Student: Which surface does this nanobody cover on its target, a bacterial DUF1883 domain-containing protein?

Target: MNFLHYELRLKKGDVVEVKIDKQANVQLLDEISFTNYKKGKKYSSIGGLSKDLLVKLTSPYKGLWHLVVDLGGHAGTVKASVQVNKG

Starting nanobody: QVQLQESGGGLVAAGGSLRLSCAASGNIRNINEMGWYRQAPGKERELVASIGSLGSTNYADSVKGRFTISRDNAKNTVYLAMASLKPEDTAVYYCAARVIRRRGGTITLSMDFAYWGQGTQVTVSS

This is the structural model for those sequences.
Amino acid sequence: MNFLHYELRLKKGDVVEVKIDKQANVQLLDEISFTNYKKGKKYSSIGGLSKDLLVKLTSPYKGLWHLVVDLGGHAGTVKASVQVNKG
Amino acid sequence: QVQLQESGGGLVAAGGSLRLSCAASGNIRNINEMGWYRQAPGKERELVASIGSLGSTNYADSVKGRFTISRDNAKNTVYLAMASLKPEDTAVYYCAARVIRRRGGTITLSMDFAYWGQGTQVTVSS
């Protein structure tokens, strides 16, 4: 499955603002969850399917986080613009 | 513009080792991810391994435990250490880079790997 991916070093309370150009899954994944995401295994995330074009995701703890944007396996492309507001 | 230059390919016996290098030049601060893809005759190009700008790695199942991707930020170079090579690893190996666009404090992402090297042949003899 094709996806947009951006690595972010975040602290607790940092807010990731994502503007998308169409409905998409928008998620923050920690290292373990991102590994499982890529393998098609069960994982946890912050976020999910968004019909809103502006998505705000808050990091629950510090670490390396993976911002992932995908179309759930549907055809097409999506563009995403990302800004991080430090908490 | 990003330019990618591969090196380190060649002929090696089964069970042997090789180390591929990919040196990046140009507007390298926009690189989000670099990786190695391979294409064997008659097959589709497949991801072998990739590494993100903050060090996250990804490997194809067929190479886990045998291949290691790493990078040297001072040299803007990504390496693929290949051990326990098998005839099935025979392919042209391509370096590829995914970039971001920056406008002010905002980063724009694309799904495409925008830049590719010319490829380096790896041949593993039985």

Tutor: Mainly the target's strands around Tyr6 and Ala80, plus a helix bearing Lys38. The binder's CDR3 runs along the Ala80 strand, while CDR2 meets Glu7 and Lys38. Nanobody numbering is sequential. All structures and binding outcomes here are computational estimates, not measurements. Each design mutates the reference, the best binder so far.

Student: Should p.Thr106Asn be avoided?

Tutor: Not necessarily; it is predicted to be neutral. In CDR3, threonine rests against the target's Ser81, whereas asparagine only grazes Val82 and Gln83. That packing seems dispensable.

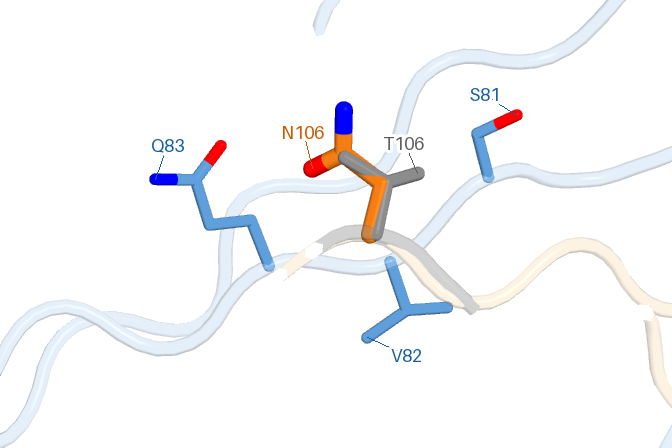
Mutation p.Thr106Asn beside Ser81, Val82 and Gln83, with the old side chain gray, the new one orange and target residues blue. Only one of the repeated predictions is pictured each time, with dashes for its possible hydrogen bonds; the text counts only contacts that most of the models share.

Student: Is binding gained or reduced with p.Ser53Asp?

Tutor: Neither; modelled binding is about unchanged. This CDR2 serine has a backbone hydrogen bond with the target's Glu7. Aspartate instead sets a negative charge near that glutamate, with surprisingly little cost.

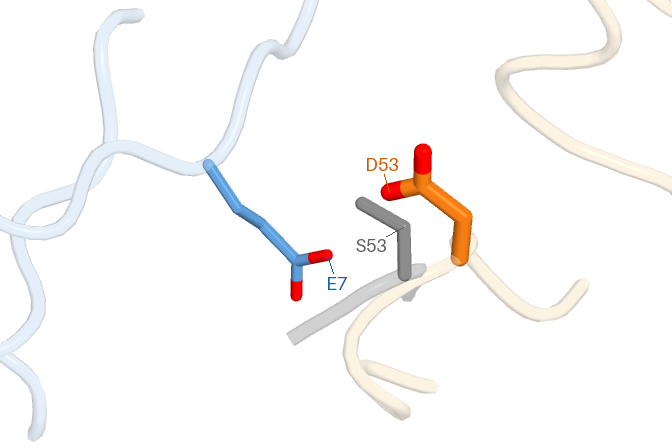
Mutation p.Ser53Asp beside the target's Glu7.

Student: Is p.Ser110Trp worse at binding than the reference?

Tutor: No, it is predicted to be better, and becomes the reference. The CDR3 serine hardly reaches the target's Leu4, but tryptophan lies against Lys79, as the binder's Thr108 now does too. A broad ring probably suits lysine's long hydrocarbon stem.

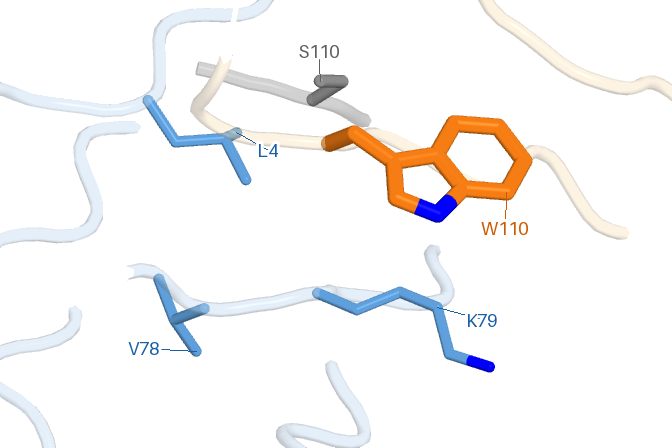
Mutation p.Ser110Trp with the target's Leu4, Val78 and Lys79.

Student: Might p.Ile107Gln make this a weaker binder?

Tutor: Yes, far weaker by prediction. The CDR3 isoleucine packs against the target's Tyr6 and pairs backbones with Val82. With polar glutamine, no reliable pose emerges, so its contacts are unknown, but the loop may need a hydrophobic anchor here.

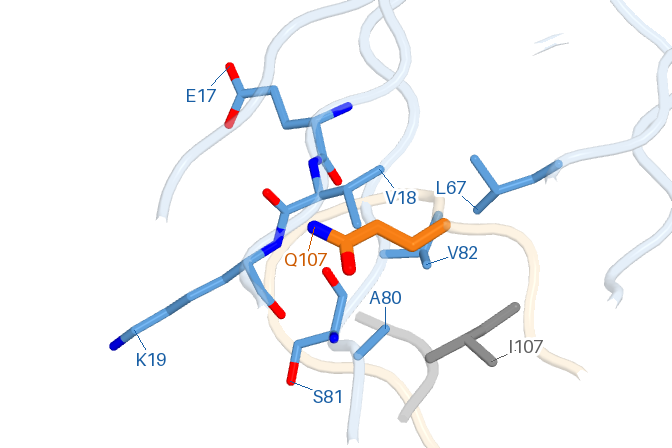
Mutation p.Ile107Gln laid onto the earlier pose, with target residues including Ala80, Ser81 and Val82.

Student: Does p.Arg102Gln make the binder stick better?

Tutor: No, computed binding stays roughly where it was. This CDR3 arginine only brushes the target's Tyr6, and glutamine makes no lasting contact. The binder's Thr106 also leaves the target's Ser81, again without evident cost.

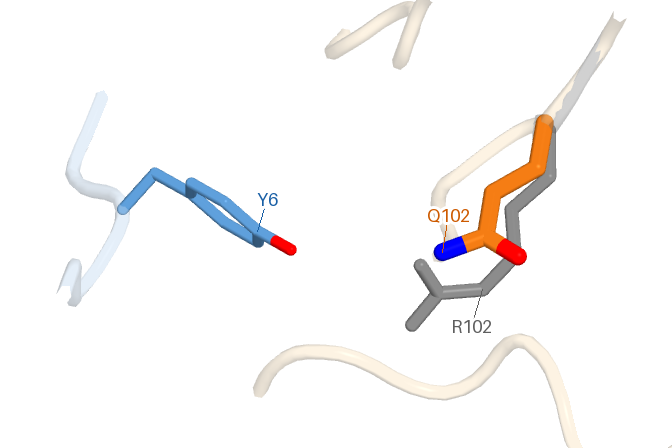
Mutation p.Arg102Gln near the target's Tyr6.

Student: Does p.Met111Phe bring stronger binding than the reference?

Tutor: No, predicted binding weakens. This CDR3 methionine nestles among the target's Asn2, Phe3, Leu4 and Val78, pairing backbones with Val78. Phenylalanine keeps all that and adds Thr77, so the contacts don't explain the drop. Perhaps a flexible chain fits better than a rigid ring.

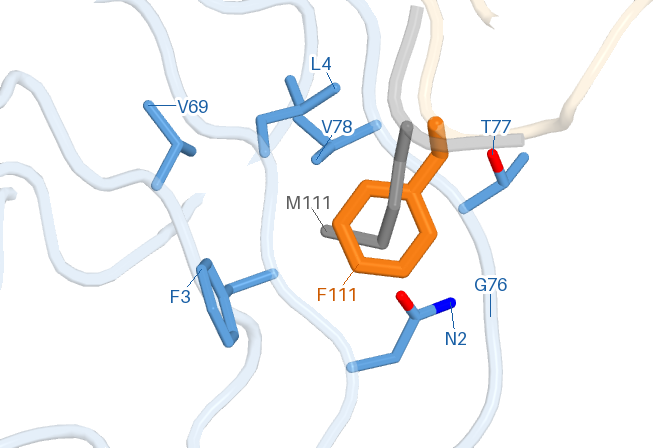
Mutation p.Met111Phe among target residues including Asn2, Phe3, Leu4, Thr77 and Val78.

Student: Should I steer clear of p.Ser53Arg?

Tutor: No, it greatly boosts predicted binding and becomes the reference. Arginine keeps serine's backbone hydrogen bond with the target's Glu7, bonds to Glu7's own backbone, and both packs against and hydrogen-bonds to Tyr6. The binder's Gly55 and Ser56 gain bonds to Glu7, although its Thr108 loses one to Ser81. Arginine's length and polar tip plausibly fasten CDR2 to this strand.

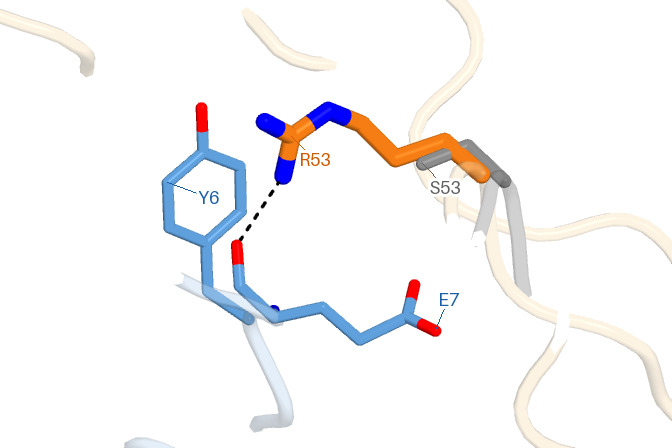
Mutation p.Ser53Arg with the target's Tyr6 and Glu7.

Student: Does binding rise or fall with p.Arg98Ser?

Tutor: It is predicted to fall. This CDR3 arginine hydrogen-bonds to the target's Asn2 and the backbone of Phe3; serine, probably too short, holds neither. The binder's Leu109 also loses the target's Val82, and gains elsewhere, including a bond from binder Glu33 to target His5, apparently don't compensate.

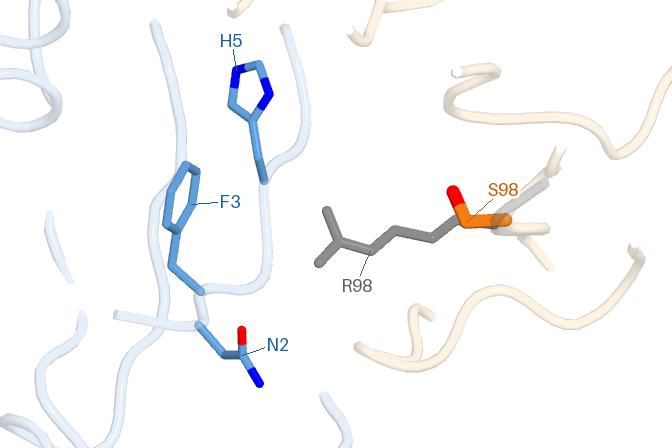
Mutation p.Arg98Ser with the target's Asn2, Phe3 and His5.

Student: Is the p.Leu109Ser variant a poorer binder than the reference?

Tutor: Yes, far poorer in the model. This CDR3 leucine packs against the target's Leu4, Tyr6 and Val82 and pairs backbones with Ala80. Serine retains only Leu4. The pose shifts, and the binder's Asn32 and Arg53 lose contacts along the Tyr6 strand. A small polar group likely leaves this hydrophobic patch unfilled.

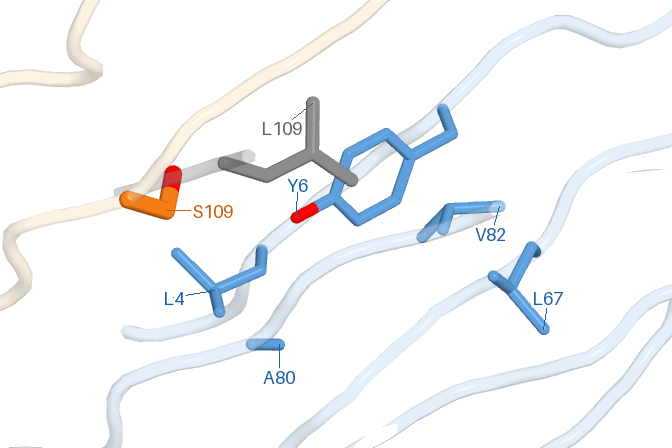
Mutation p.Leu109Ser with target residues including Leu4, Tyr6, Ala80 and Val82.

Student: I wonder whether p.Leu54Phe weakens the binder.

Tutor: Yes, binding is expected to weaken. In CDR2, leucine touches the target's Glu7 and Leu64. Phenylalanine keeps its packing and backbone bond with Glu7 but loses Leu64, while the binder's Arg53, Gly55 and Ser56 lose bonds to Glu7. The bulkier ring may unsettle the loop.

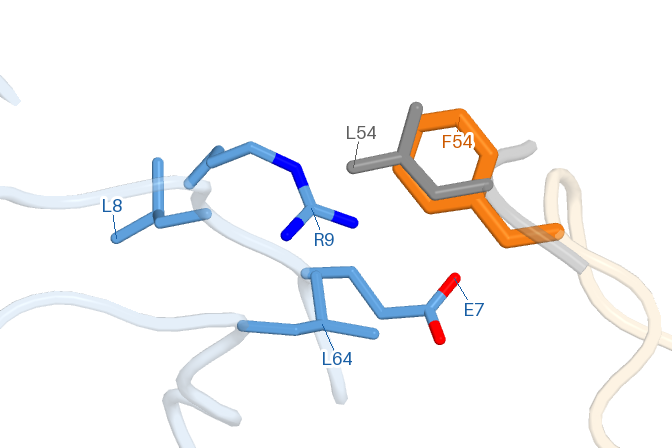
Mutation p.Leu54Phe with the target's Glu7, Leu8, Arg9 and Leu64.

Student: And does p.Leu54Arg improve the grip on the target?

Tutor: No, it makes predicted binding worse. Arginine forms a salt bridge with the target's Glu7, but gives up leucine's Leu64 contact and backbone bond to Glu7. The binder's Arg53 and Gly55 lose Glu7 bonds too. With either replacement, leucine's fit seems to be what is missed.

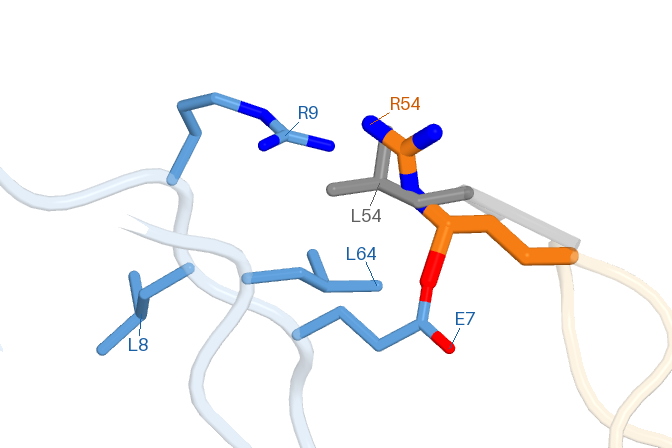
Mutation p.Leu54Arg with the target's Glu7, Leu8, Arg9 and Leu64.

Student: Does p.Ser56Arg give tighter binding than the reference?

Tutor: No, modelled binding weakens. This CDR2 serine hydrogen-bonds to the target's Glu7 through both backbone and side chain. Arginine makes salt bridges with Glu7 and Glu31 and rests on Phe34, but approaches the positive Lys38. The binder's Arg53, Leu54 and Gly55 lose backbone bonds to Glu7, which appear worth more than the new charge pairs.

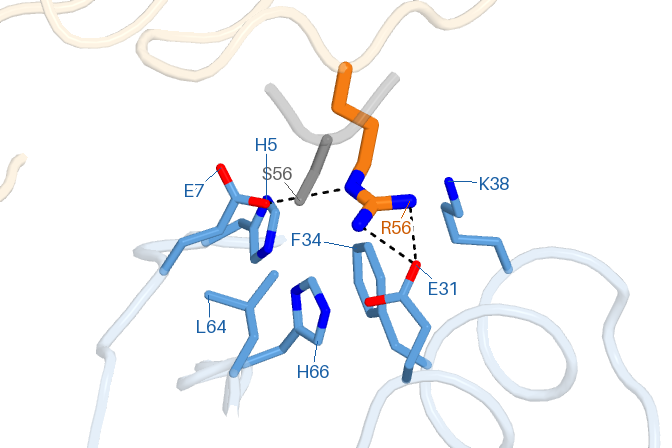
Mutation p.Ser56Arg with target residues including Glu7, Glu31, Phe34 and Lys38.

Student: Is p.Arg53Val one to avoid?

Tutor: Yes, predicted binding drops sharply. Valine keeps none of arginine's contacts with the target's Tyr6 and Glu7, and the binder's Gly55 and Ser56 lose bonds to Glu7. Like serine and aspartate, it presumably lacks arginine's reach.

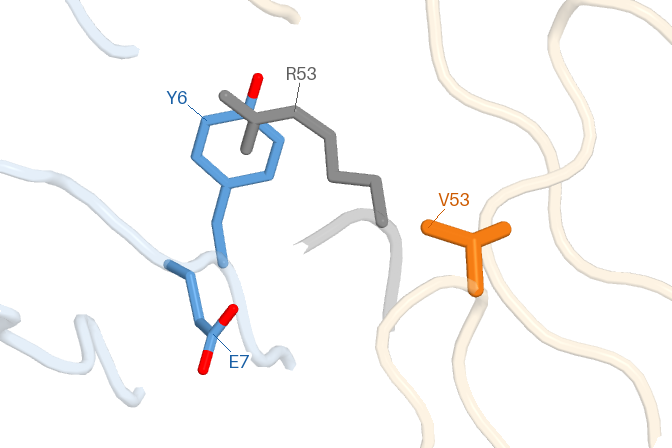
Mutation p.Arg53Val with the target's Tyr6 and Glu7.

Student: Do we gain or lose binding with p.Leu109Val?

Tutor: We gain, by prediction, and this becomes the reference. Valine loses leucine's contact with the target's Val82 but keeps Leu4, Tyr6 and the backbone pairing with Ala80. The binder's Met111 gains target Thr77, and its Asp112 replaces Arg98 in bonding to Asn2, while its Asn32 leaves Tyr6. These trades don't clearly explain the gain, though valine, unlike serine, stays hydrophobic and favors strand geometry.

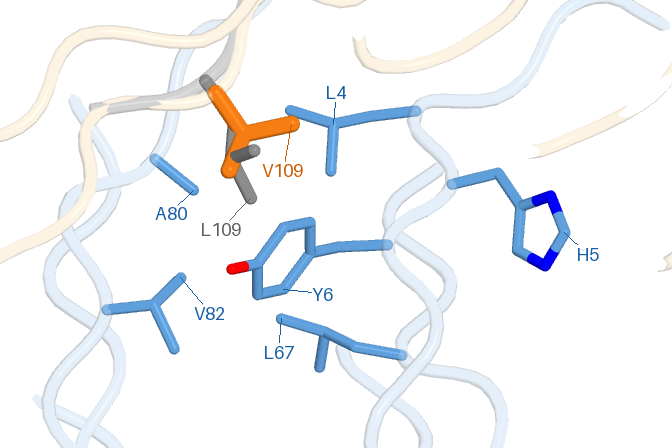
Mutation p.Leu109Val with target residues including Leu4, Tyr6, Ala80 and Val82.

Student: Does p.Trp110Tyr bind less well than the reference?

Tutor: No, it is computed to be about equivalent, so tryptophan stays. Both rings lie against the target's Lys79, suggesting that either aromatic face serves.

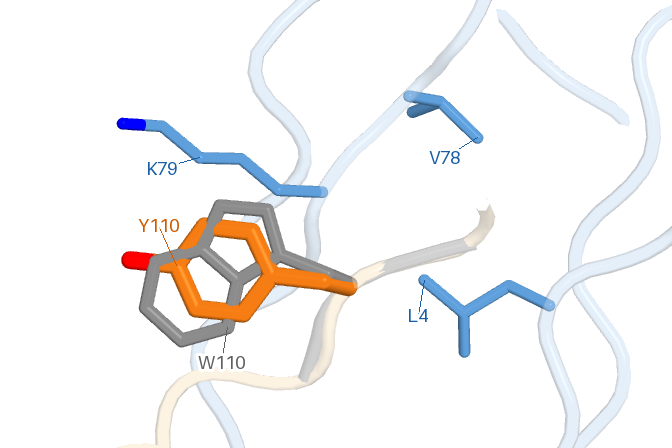
Mutation p.Trp110Tyr with the target's Leu4, Val78 and Lys79.

Student: Could you tell me whether p.Asp112Val makes a weaker binder?

Tutor: Not weaker, just comparable in the prediction. The CDR3 aspartate hydrogen-bonds to the target's Asn2 and Thr77, whereas valine simply leans on Thr77. Those bonds may add little, or the packing may offset their loss.

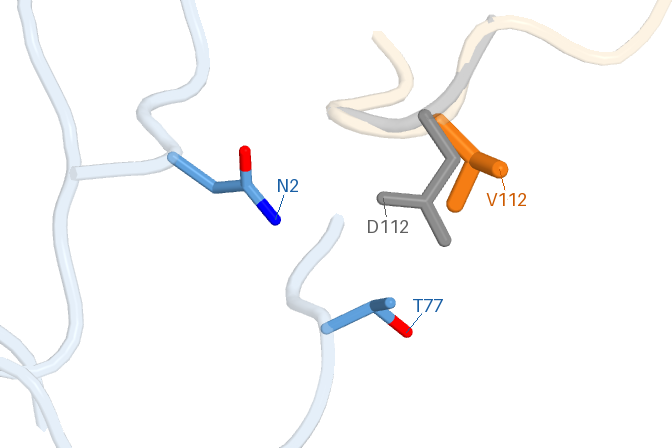
Mutation p.Asp112Val with the target's Asn2 and Thr77.

Student: Does p.Arg98Gln help the binder hold on?

Tutor: No, predicted binding is much worse. Arginine's hydrogen bond to the backbone of the target's Phe3 disappears, and glutamine merely skims His5. The binder's Ile100, Met111 and Asp112 lose contacts with target Tyr6, Thr77 and Asn2 respectively, despite new bonds to Ser81 and Gln83. As with serine, polarity without arginine's length and charge seems insufficient.

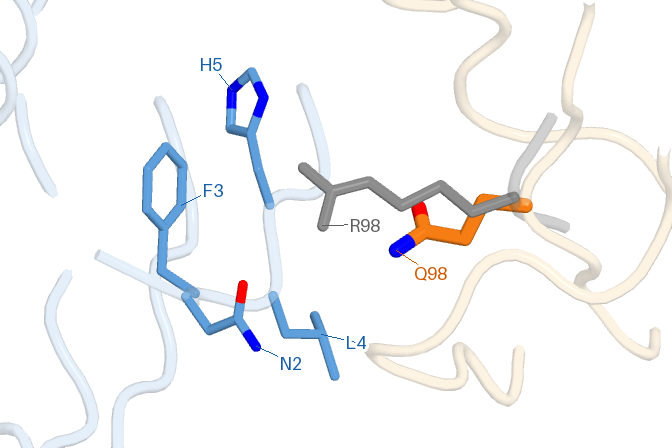
Mutation p.Arg98Gln with the target's Asn2, Phe3, Leu4 and His5.

Student: Which design comes out best overall?

Tutor: The one carrying p.Ser53Arg/p.Leu109Val/p.Ser110Trp. It is predicted to bind far better than the starting nanobody, with a confidently modelled interface.

Final nanobody: QVQLQESGGGLVAAGGSLRLSCAASGNIRNINEMGWYRQAPGKERELVASIGRLGSTNYADSVKGRFTISRDNAKNTVYLAMASLKPEDTAVYYCAARVIRRRGGTITVWMDFAYWGQGTQVTVSS

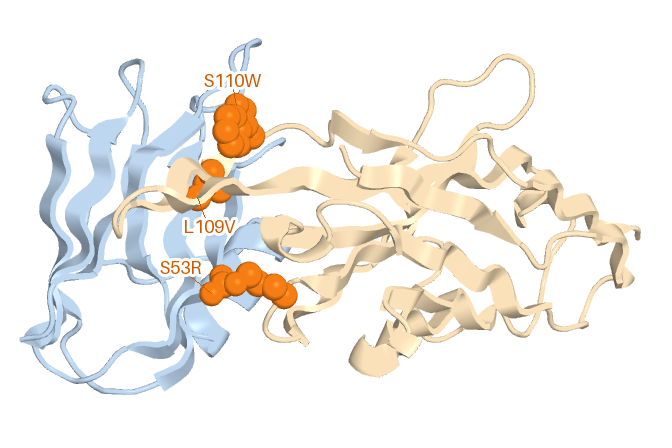
The final complex, with the target pale blue, the binder pale orange and side chains that differ from the start as orange spheres.

Student: So what does this target want from a binder?

Tutor: The predictions favor a CDR3 that pairs backbones with the target's Val78, Ala80 and Val82 and lays hydrophobic side chains over Leu4 and Tyr6: isoleucine at binder position 107, valine at 109 and methionine at 111. They also favor an aromatic ring at 110 against the target's Lys79, and arginine at 98 reaching the backbone of Phe3. In CDR2, they favor arginine at 53 spanning the target's Tyr6 and Glu7, with leucine at 54 and serine at 56 preserving the hydrogen bonds around Glu7.

Binder positions 102, 106 and 112 tolerate the mutations tried. The predictions argue against polar replacements at 107 or 109, phenylalanine at 54 or 111, shorter side chains at 53 or 98, and salt bridges from 54 or 56 that cost CDR2 its backbone bonds to the target's Glu7.